# Designing a minibinder for an ApeI dehydratase-like domain

The target is an ApeI dehydratase-like domain-containing protein from Myxococcia.

Target sequence: MAVFSLERLVQSVTRQDQTSLDFCAKLHIPNDLLAFDGHFPDEPILPGIVQLQIVRELIEQQLDQTLTLHAVPKARMSQMVLPNDDIEIDVKLKHEDPNEQLDSPHYFAKVVIKKDDKIASRVRFLLKPNAV

Starting binder sequence: MRFVLDIPGDFSLLFEDGKVRVRFVYNGEEKEVIIDLENREPSSNVDDPIAQEIAESIFRYLVR

Predicted structure:
């Protein structure tokens, strides 16, 4: 059974323009996600790994493409995400040619998660299209 | 005690060769844990409660 379902979380998605892959998503975090089970007793906190997976699935949905997480070169988590929180996820997404970070074509994402108009997380992703 | 990937803190992940290399800052010190994703149960390259919590989180949420 999945620890979350993106369909249950997403309230809206907004694209900035048609020449950009950037988008903003507003999410609600229900209190009954399996992601909270055992994490932690009497102190439910959305796992940081689950936050990364939520972002990857949002990007996959926007690209209509499955992706492999190659790396998170930098992540800073400044606030906990709790049950019943509303969050805003701003994604700046670029398709990149092979470079020193990854020697195959990939996506680079700069992500900011906000809660109560304050930054909860800043994350950078290197994502590879799934090979066939 | 809260786990560094779930509380305020800095970290990075690199997935390579069936492993994930986790680098993070704990108590002002840079630390590194390597998790073998091909094992049947959560384990890491160090015998440490923090490393075990990282391995368990990776296996529970990232490897499904």

Every structure and outcome described here is a computational prediction, with no measurement behind it.

## 1. What does L14A + F15I do to the binder's first strand?

Result: Predicted affinity is about unchanged, so the starting design remains the template, the best design so far. Binder position 14 only grazes target H70 and A71, as leucine or alanine. I15 stops packing on target H70 but keeps the backbone hydrogen bond to it and the contact with L69, which may be enough.

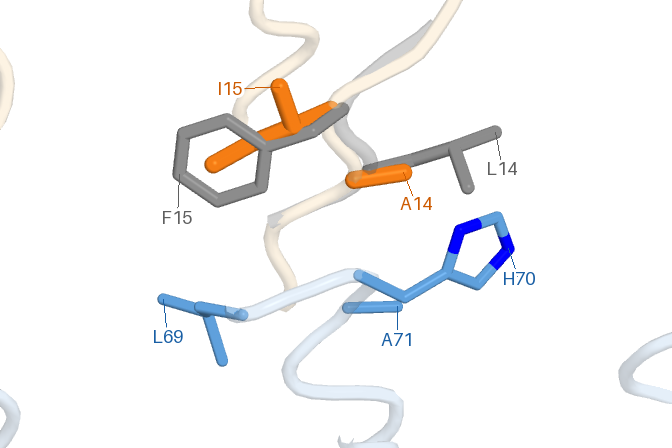
F15I and L14A beside target L69, H70 and A71, with old side chains gray, new ones orange and target residues blue. Throughout, dashed lines are the polar contacts of just the one model drawn; some don't hold up in repeat predictions, and the text doesn't count them.

## 2. How does the binder respond to L13T + R60K?

Result: The predicted effect is strongly negative, and the template stays. In the template, strand residue L13 packs on target V72 and pairs with its backbone, while helix residue R60 forms a salt bridge and a hydrogen bond with target D37. Threonine offers less nonpolar surface and lysine fewer hydrogen-bonding options, but the candidate cannot be placed reliably, so the cause is uncertain.

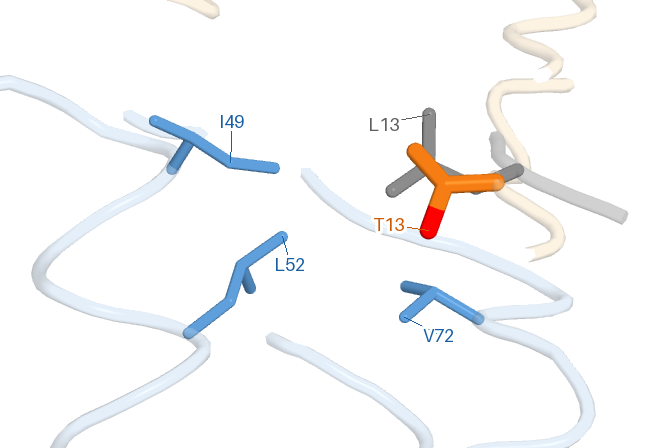
L13T with target I49, L52 and V72.

## 3. What follows from L14T + Y61M?

Result: This candidate scores far below the template and is set aside. Y61, on the binder's helix, packs against target V3, A35, P47, I49 and V50 and hydrogen-bonds to the A35 backbone. Methionine keeps only I49, V50 and a main-chain bond to target Q53, and binder R60 loses its hydrogen bond to target D37. Position 14 has little contact either way, making the lost ring the likelier cause.

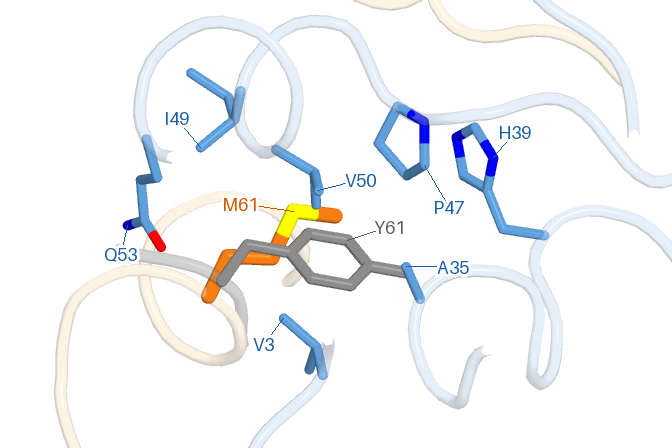
Y61M among target V3, A35, P47, I49 and V50.

## 4. How does L13A + L14F compare with the template?

Result: It is inferior by the score and is dropped. Binder A13 keeps the backbone bond to target V72 but no longer packs against it, while F14 gains contact with target A71. Extra bulk at 14 apparently does not replace the leucine at 13.

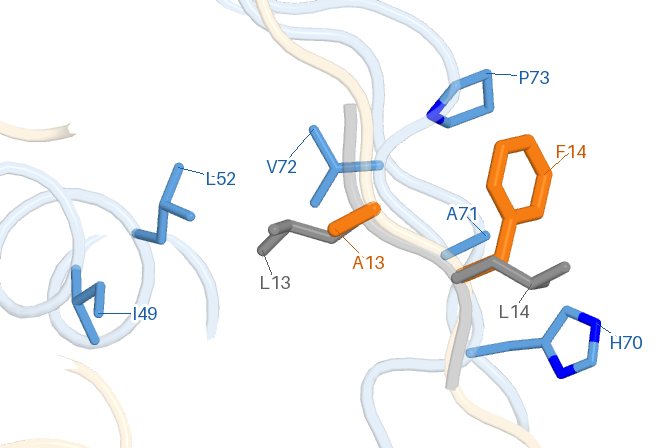
L13A and L14F near target H70, A71 and V72.

## 5. What happens with D10E + I58L?

Result: The predicted effect is neutral, and the template is kept. On the strand, E10 preserves the aspartate's packing and salt bridge with target R76. On the helix, L58 settles against target I49, which I58 only brushes, but binder L5 loses that same partner and Y61 stops packing on target A35. The gain and losses may cancel.

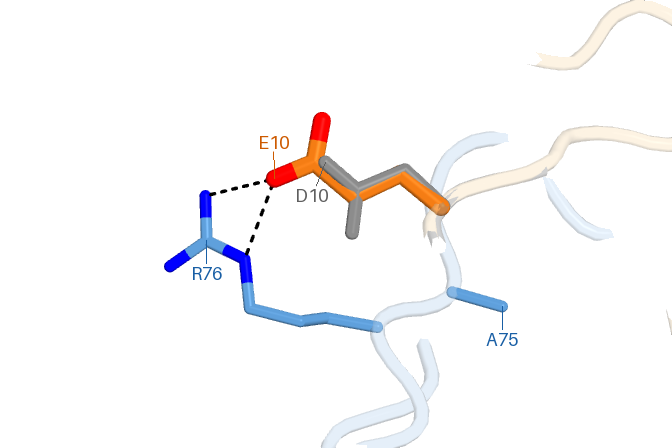
D10E beside target A75 and R76.

## 6. Where does F11T + Y61M leave the design?

Result: The pair is expected to reduce affinity sharply and is discarded. In the template, F11 lies against target L52, A75 and M77, anchoring the strand much as Y61 anchors the helix. Removing both rings plausibly strips away much of the hydrophobic interface. No dependable binding mode emerges, so their shares cannot be separated.

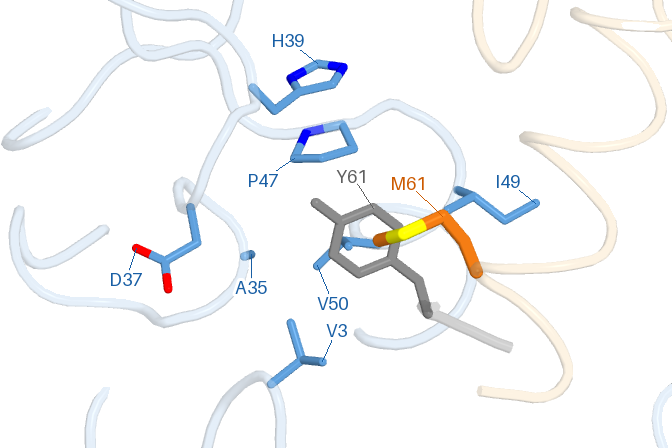
Y61M with target V3, A35, P47, I49 and V50.

## 7. What is the effect of R2Q + Y61F?

Result: The candidate scores level with the template, which stays. Loop residue Q2 gives up arginine's salt bridge to target E43 and its contact with I45, resting on F40 instead. F61 lacks the tyrosine hydroxyl and packs only on target I49. The contacts do not explain why these losses cost so little, though keeping a six-membered aromatic ring may matter.

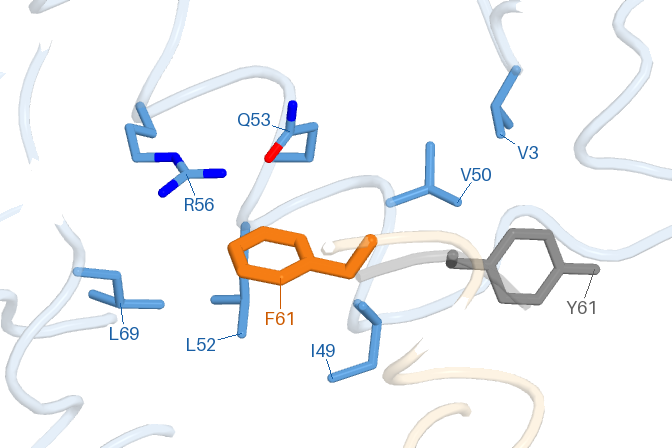
Y61F near target V3, I49, V50 and Q53.

## 8. How does the helix take R60G + Y61N?

Result: Predicted affinity is lower, and neither mutation is kept. The arginine's bonds to target D37 and the tyrosine's hydrophobic contacts disappear, and the binder shifts so that both new residues meet target H39. Binder D6 loses H39, and L5 moves from target I49 to Q79 and M80. Small replacements seem unable to hold the helix in its original place.

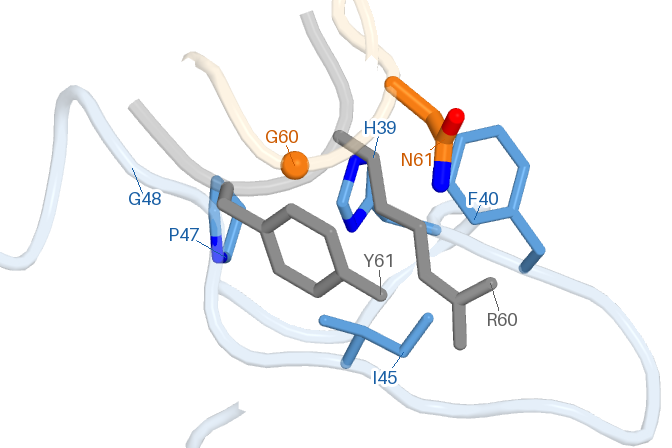
Y61N and R60G near target H39, F40 and P47, with the old binder laid onto the new pose.

## 9. What comes of D10N + R64M?

Result: The predicted effect is heavily negative, so the template stands. Two salt bridges go: binder D10 with target R76, and the binder's terminal R64 with target E57. The binder repositions, putting N10 against target K74 and M64 against H39 and F40. Relieving the repulsion between R64 and target R56 apparently does not compensate, though either mutation could drive the loss.

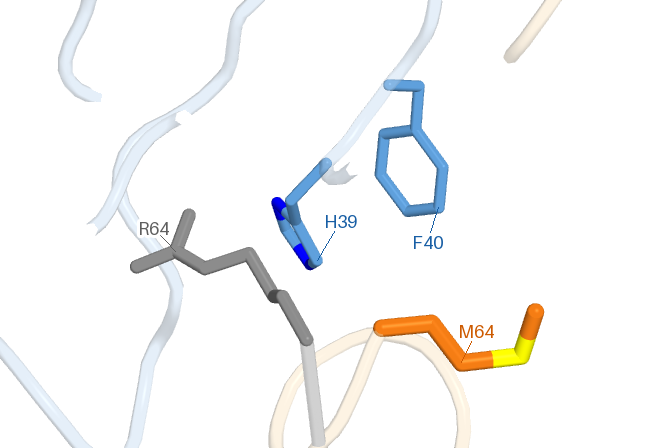
R64M beside target H39 and F40, with the old binder laid onto the new pose.

## 10. What does D10E + S12M do along the strand?

Result: Predicted affinity hardly moves, and the template is retained. Binder E10 again pairs with target R76, and M12 touches target P73 just as serine does. The longer side chains find no new partners.

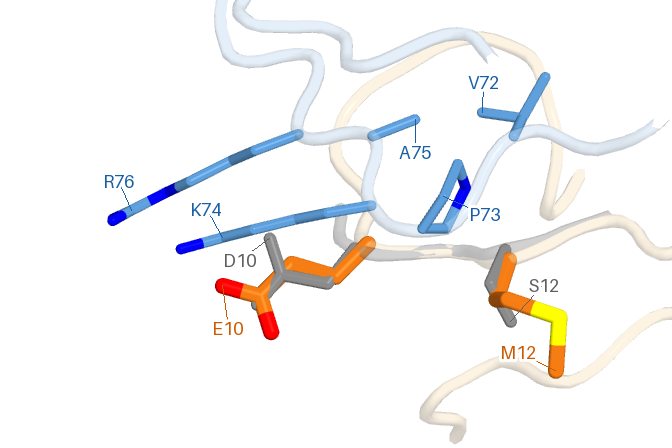
D10E and S12M alongside target P73, K74 and R76.

## 11. How does F15L + Y61I fare?

Result: It is markedly inferior by the score and is dropped. Aliphatic side chains replace the binder rings that pack on target L69 and H70 and on the patch around P47, and the predicted placement becomes unreliable. Since isoleucine at 15 is tolerated in candidate 1, suspicion falls mainly on Y61I.

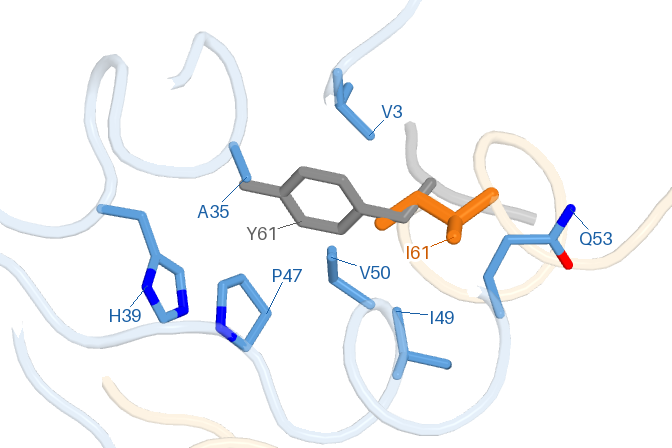
Y61I among target V3, A35, P47, I49 and V50.

## 12. What changes with I7E + S57V?

Result: The pair is expected to enhance affinity, and this candidate becomes the template. On the helix, V57 packs against target I49, which serine scarcely reaches. Loop position 7 only skims target M77, before and after. Binder F3 also gains target F40, while L5 loses I49 and D6 stops packing on H39. A nonpolar valine against isoleucine is a plausible benefit, but neither mutation is tested alone.

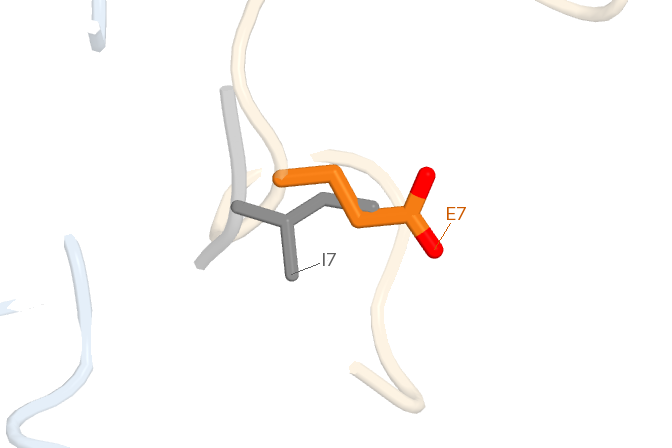
I7E, with no target residue close enough to be drawn.

## 13. What does D10V + Y61Q mean for the interface?

Result: Predicted affinity is much lower, leaving candidate 12 as the template. Binder V10 touches target R76 but cannot form a salt bridge. Q61 loses the tyrosine's packing and makes only backbone bonds, to target G48 and I49, as the binder shifts. Losing a charge pair and a hydrophobic anchor together probably accounts for the drop.

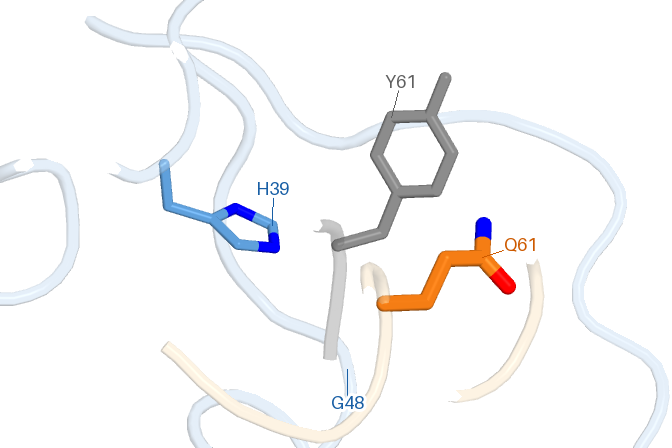
Y61Q near target H39 and G48, with the old binder laid onto the new pose.

## 14. How does the design respond to R2S + R60N?

Result: The candidate scores below the template and is not kept. Binder S2 loses the salt bridge to target E43 and most contact with F40, which neighboring F3 also leaves. N60 no longer hydrogen-bonds to target D37. Because candidate 7 does without the E43 bridge, the loss at 60 or the weaker F40 packing may matter more.

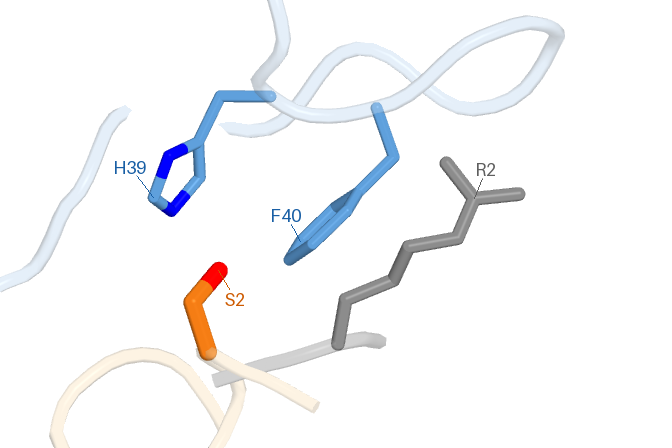
R2S near target H39 and F40, with the old binder laid onto the new pose.

## 15. What is the outcome of F15I + Y61W?

Result: The predicted effect is negative, and the template holds. Binder I15 behaves as in candidate 1, which points toward the tryptophan. W61 keeps much of the tyrosine's packing but loses target P47 and the hydrogen bond to A35, and binder L62 leaves target Q53. The larger ring may fit this site less well.

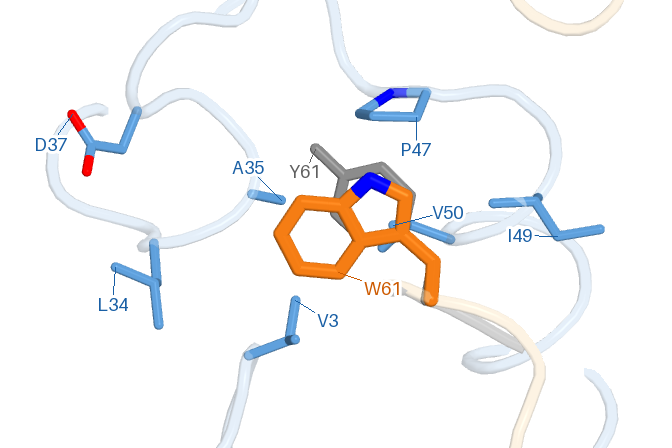
Y61W among target V3, A35, P47, I49 and V50.

## 16. What does F3S + D10E bring?

Result: The two designs are comparable by the score, so the template is unchanged. Loop residue S3 loses phenylalanine's contact with target F40, while E10 maintains the bridge to target R76. Binder L5 regains target I49, and Y61 stops packing on A35. The ring at position 3 appears dispensable.

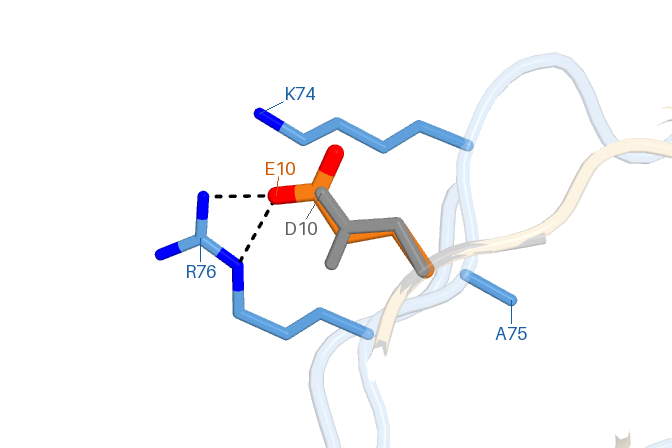
D10E with target K74, A75 and R76.

## 17. How does M1P + D10E perform?

Result: Predicted affinity is higher, and both mutations enter the new template. Binder M1 barely reaches target E43, and P1 has no lasting target contact. E10 keeps its salt bridge to target R76 without packing on it, and binder L5 returns to target I49. Earlier candidates with D10E are neutral, hinting at a role for proline, but the contacts offer no clear explanation.

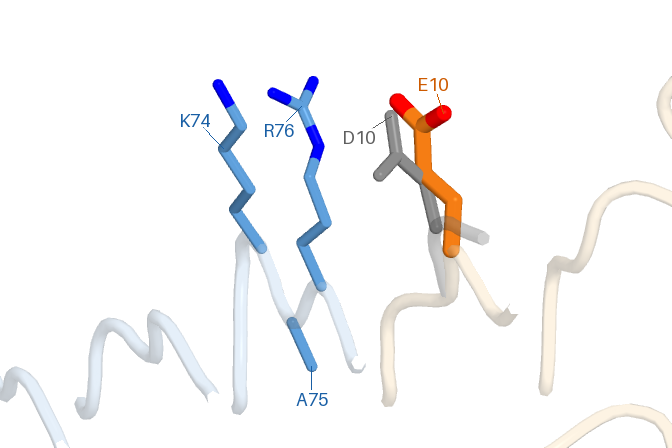
D10E next to target K74, A75 and R76.

## 18. What happens with V46A + Y61H?

Result: The pair is expected to reduce affinity and is not adopted. Loop position 46 makes no steady target contact in either form. H61 packs only on target V3 and V50, losing the tyrosine's other contacts. A new salt bridge from binder E10 to target K74 apparently fails to offset the smaller, more polar ring.

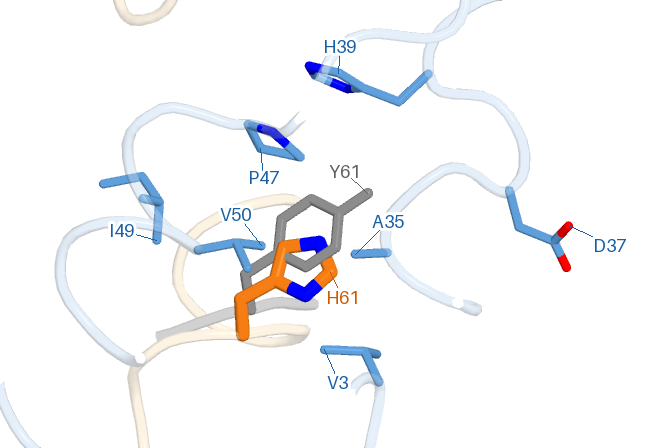
Y61H among target V3, A35, P47, I49 and V50.

## What does this target want from a binder?

The best design overall is candidate 17. It carries M1P + I7E + D10E + S57V and scores far above the start, with a confidently predicted interface.

Final binder sequence: PRFVLDEPGEFSLLFEDGKVRVRFVYNGEEKEVIIDLENREPSSNVDDPIAQEIAEVIFRYLVR

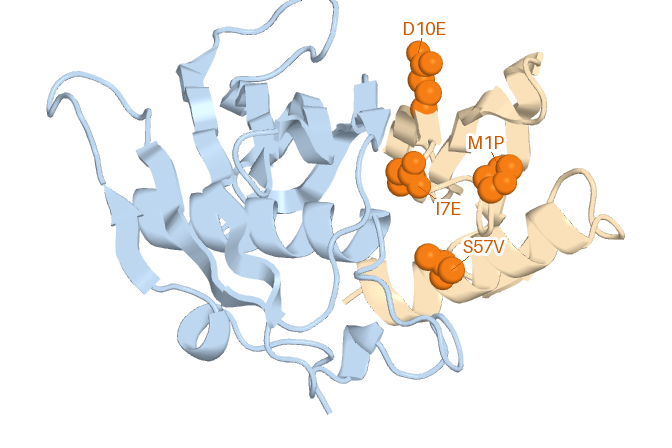
The final complex, with the target pale blue, the binder pale orange and side chains that differ from the start as orange spheres.

The predictions favor a binder strand that pairs, through the backbones of G9, F11, L13 and F15, with target M77, A75, V72 and H70. Along it, they favor phenylalanine at 11, leucine at 13 and a sizable hydrophobic residue at 15, either phenylalanine or isoleucine. Position 10 does best with aspartate or glutamate facing target R76. Positions 12 and 14 appear more permissive.

On the binder's helix, they favor tyrosine at 61 against the target's hydrophobic patch around P47, I49 and V50. Phenylalanine is the only replacement found in a candidate that holds its level. Arginine at 60 suits target D37, and nonpolar V57 and L62 cover target I49. In the final design's opening loop, D6 hydrogen-bonds to target H39 and G48, and E7 lies along target M77 to M80.

The predictions argue against aliphatic or polar residues or tryptophan at 61, smaller residues at 11 and 13, a neutral residue at 10 and replacing R60. Every candidate changes two positions at once, so these preferences remain inferences, firmest at position 61, where the most alternatives are tried.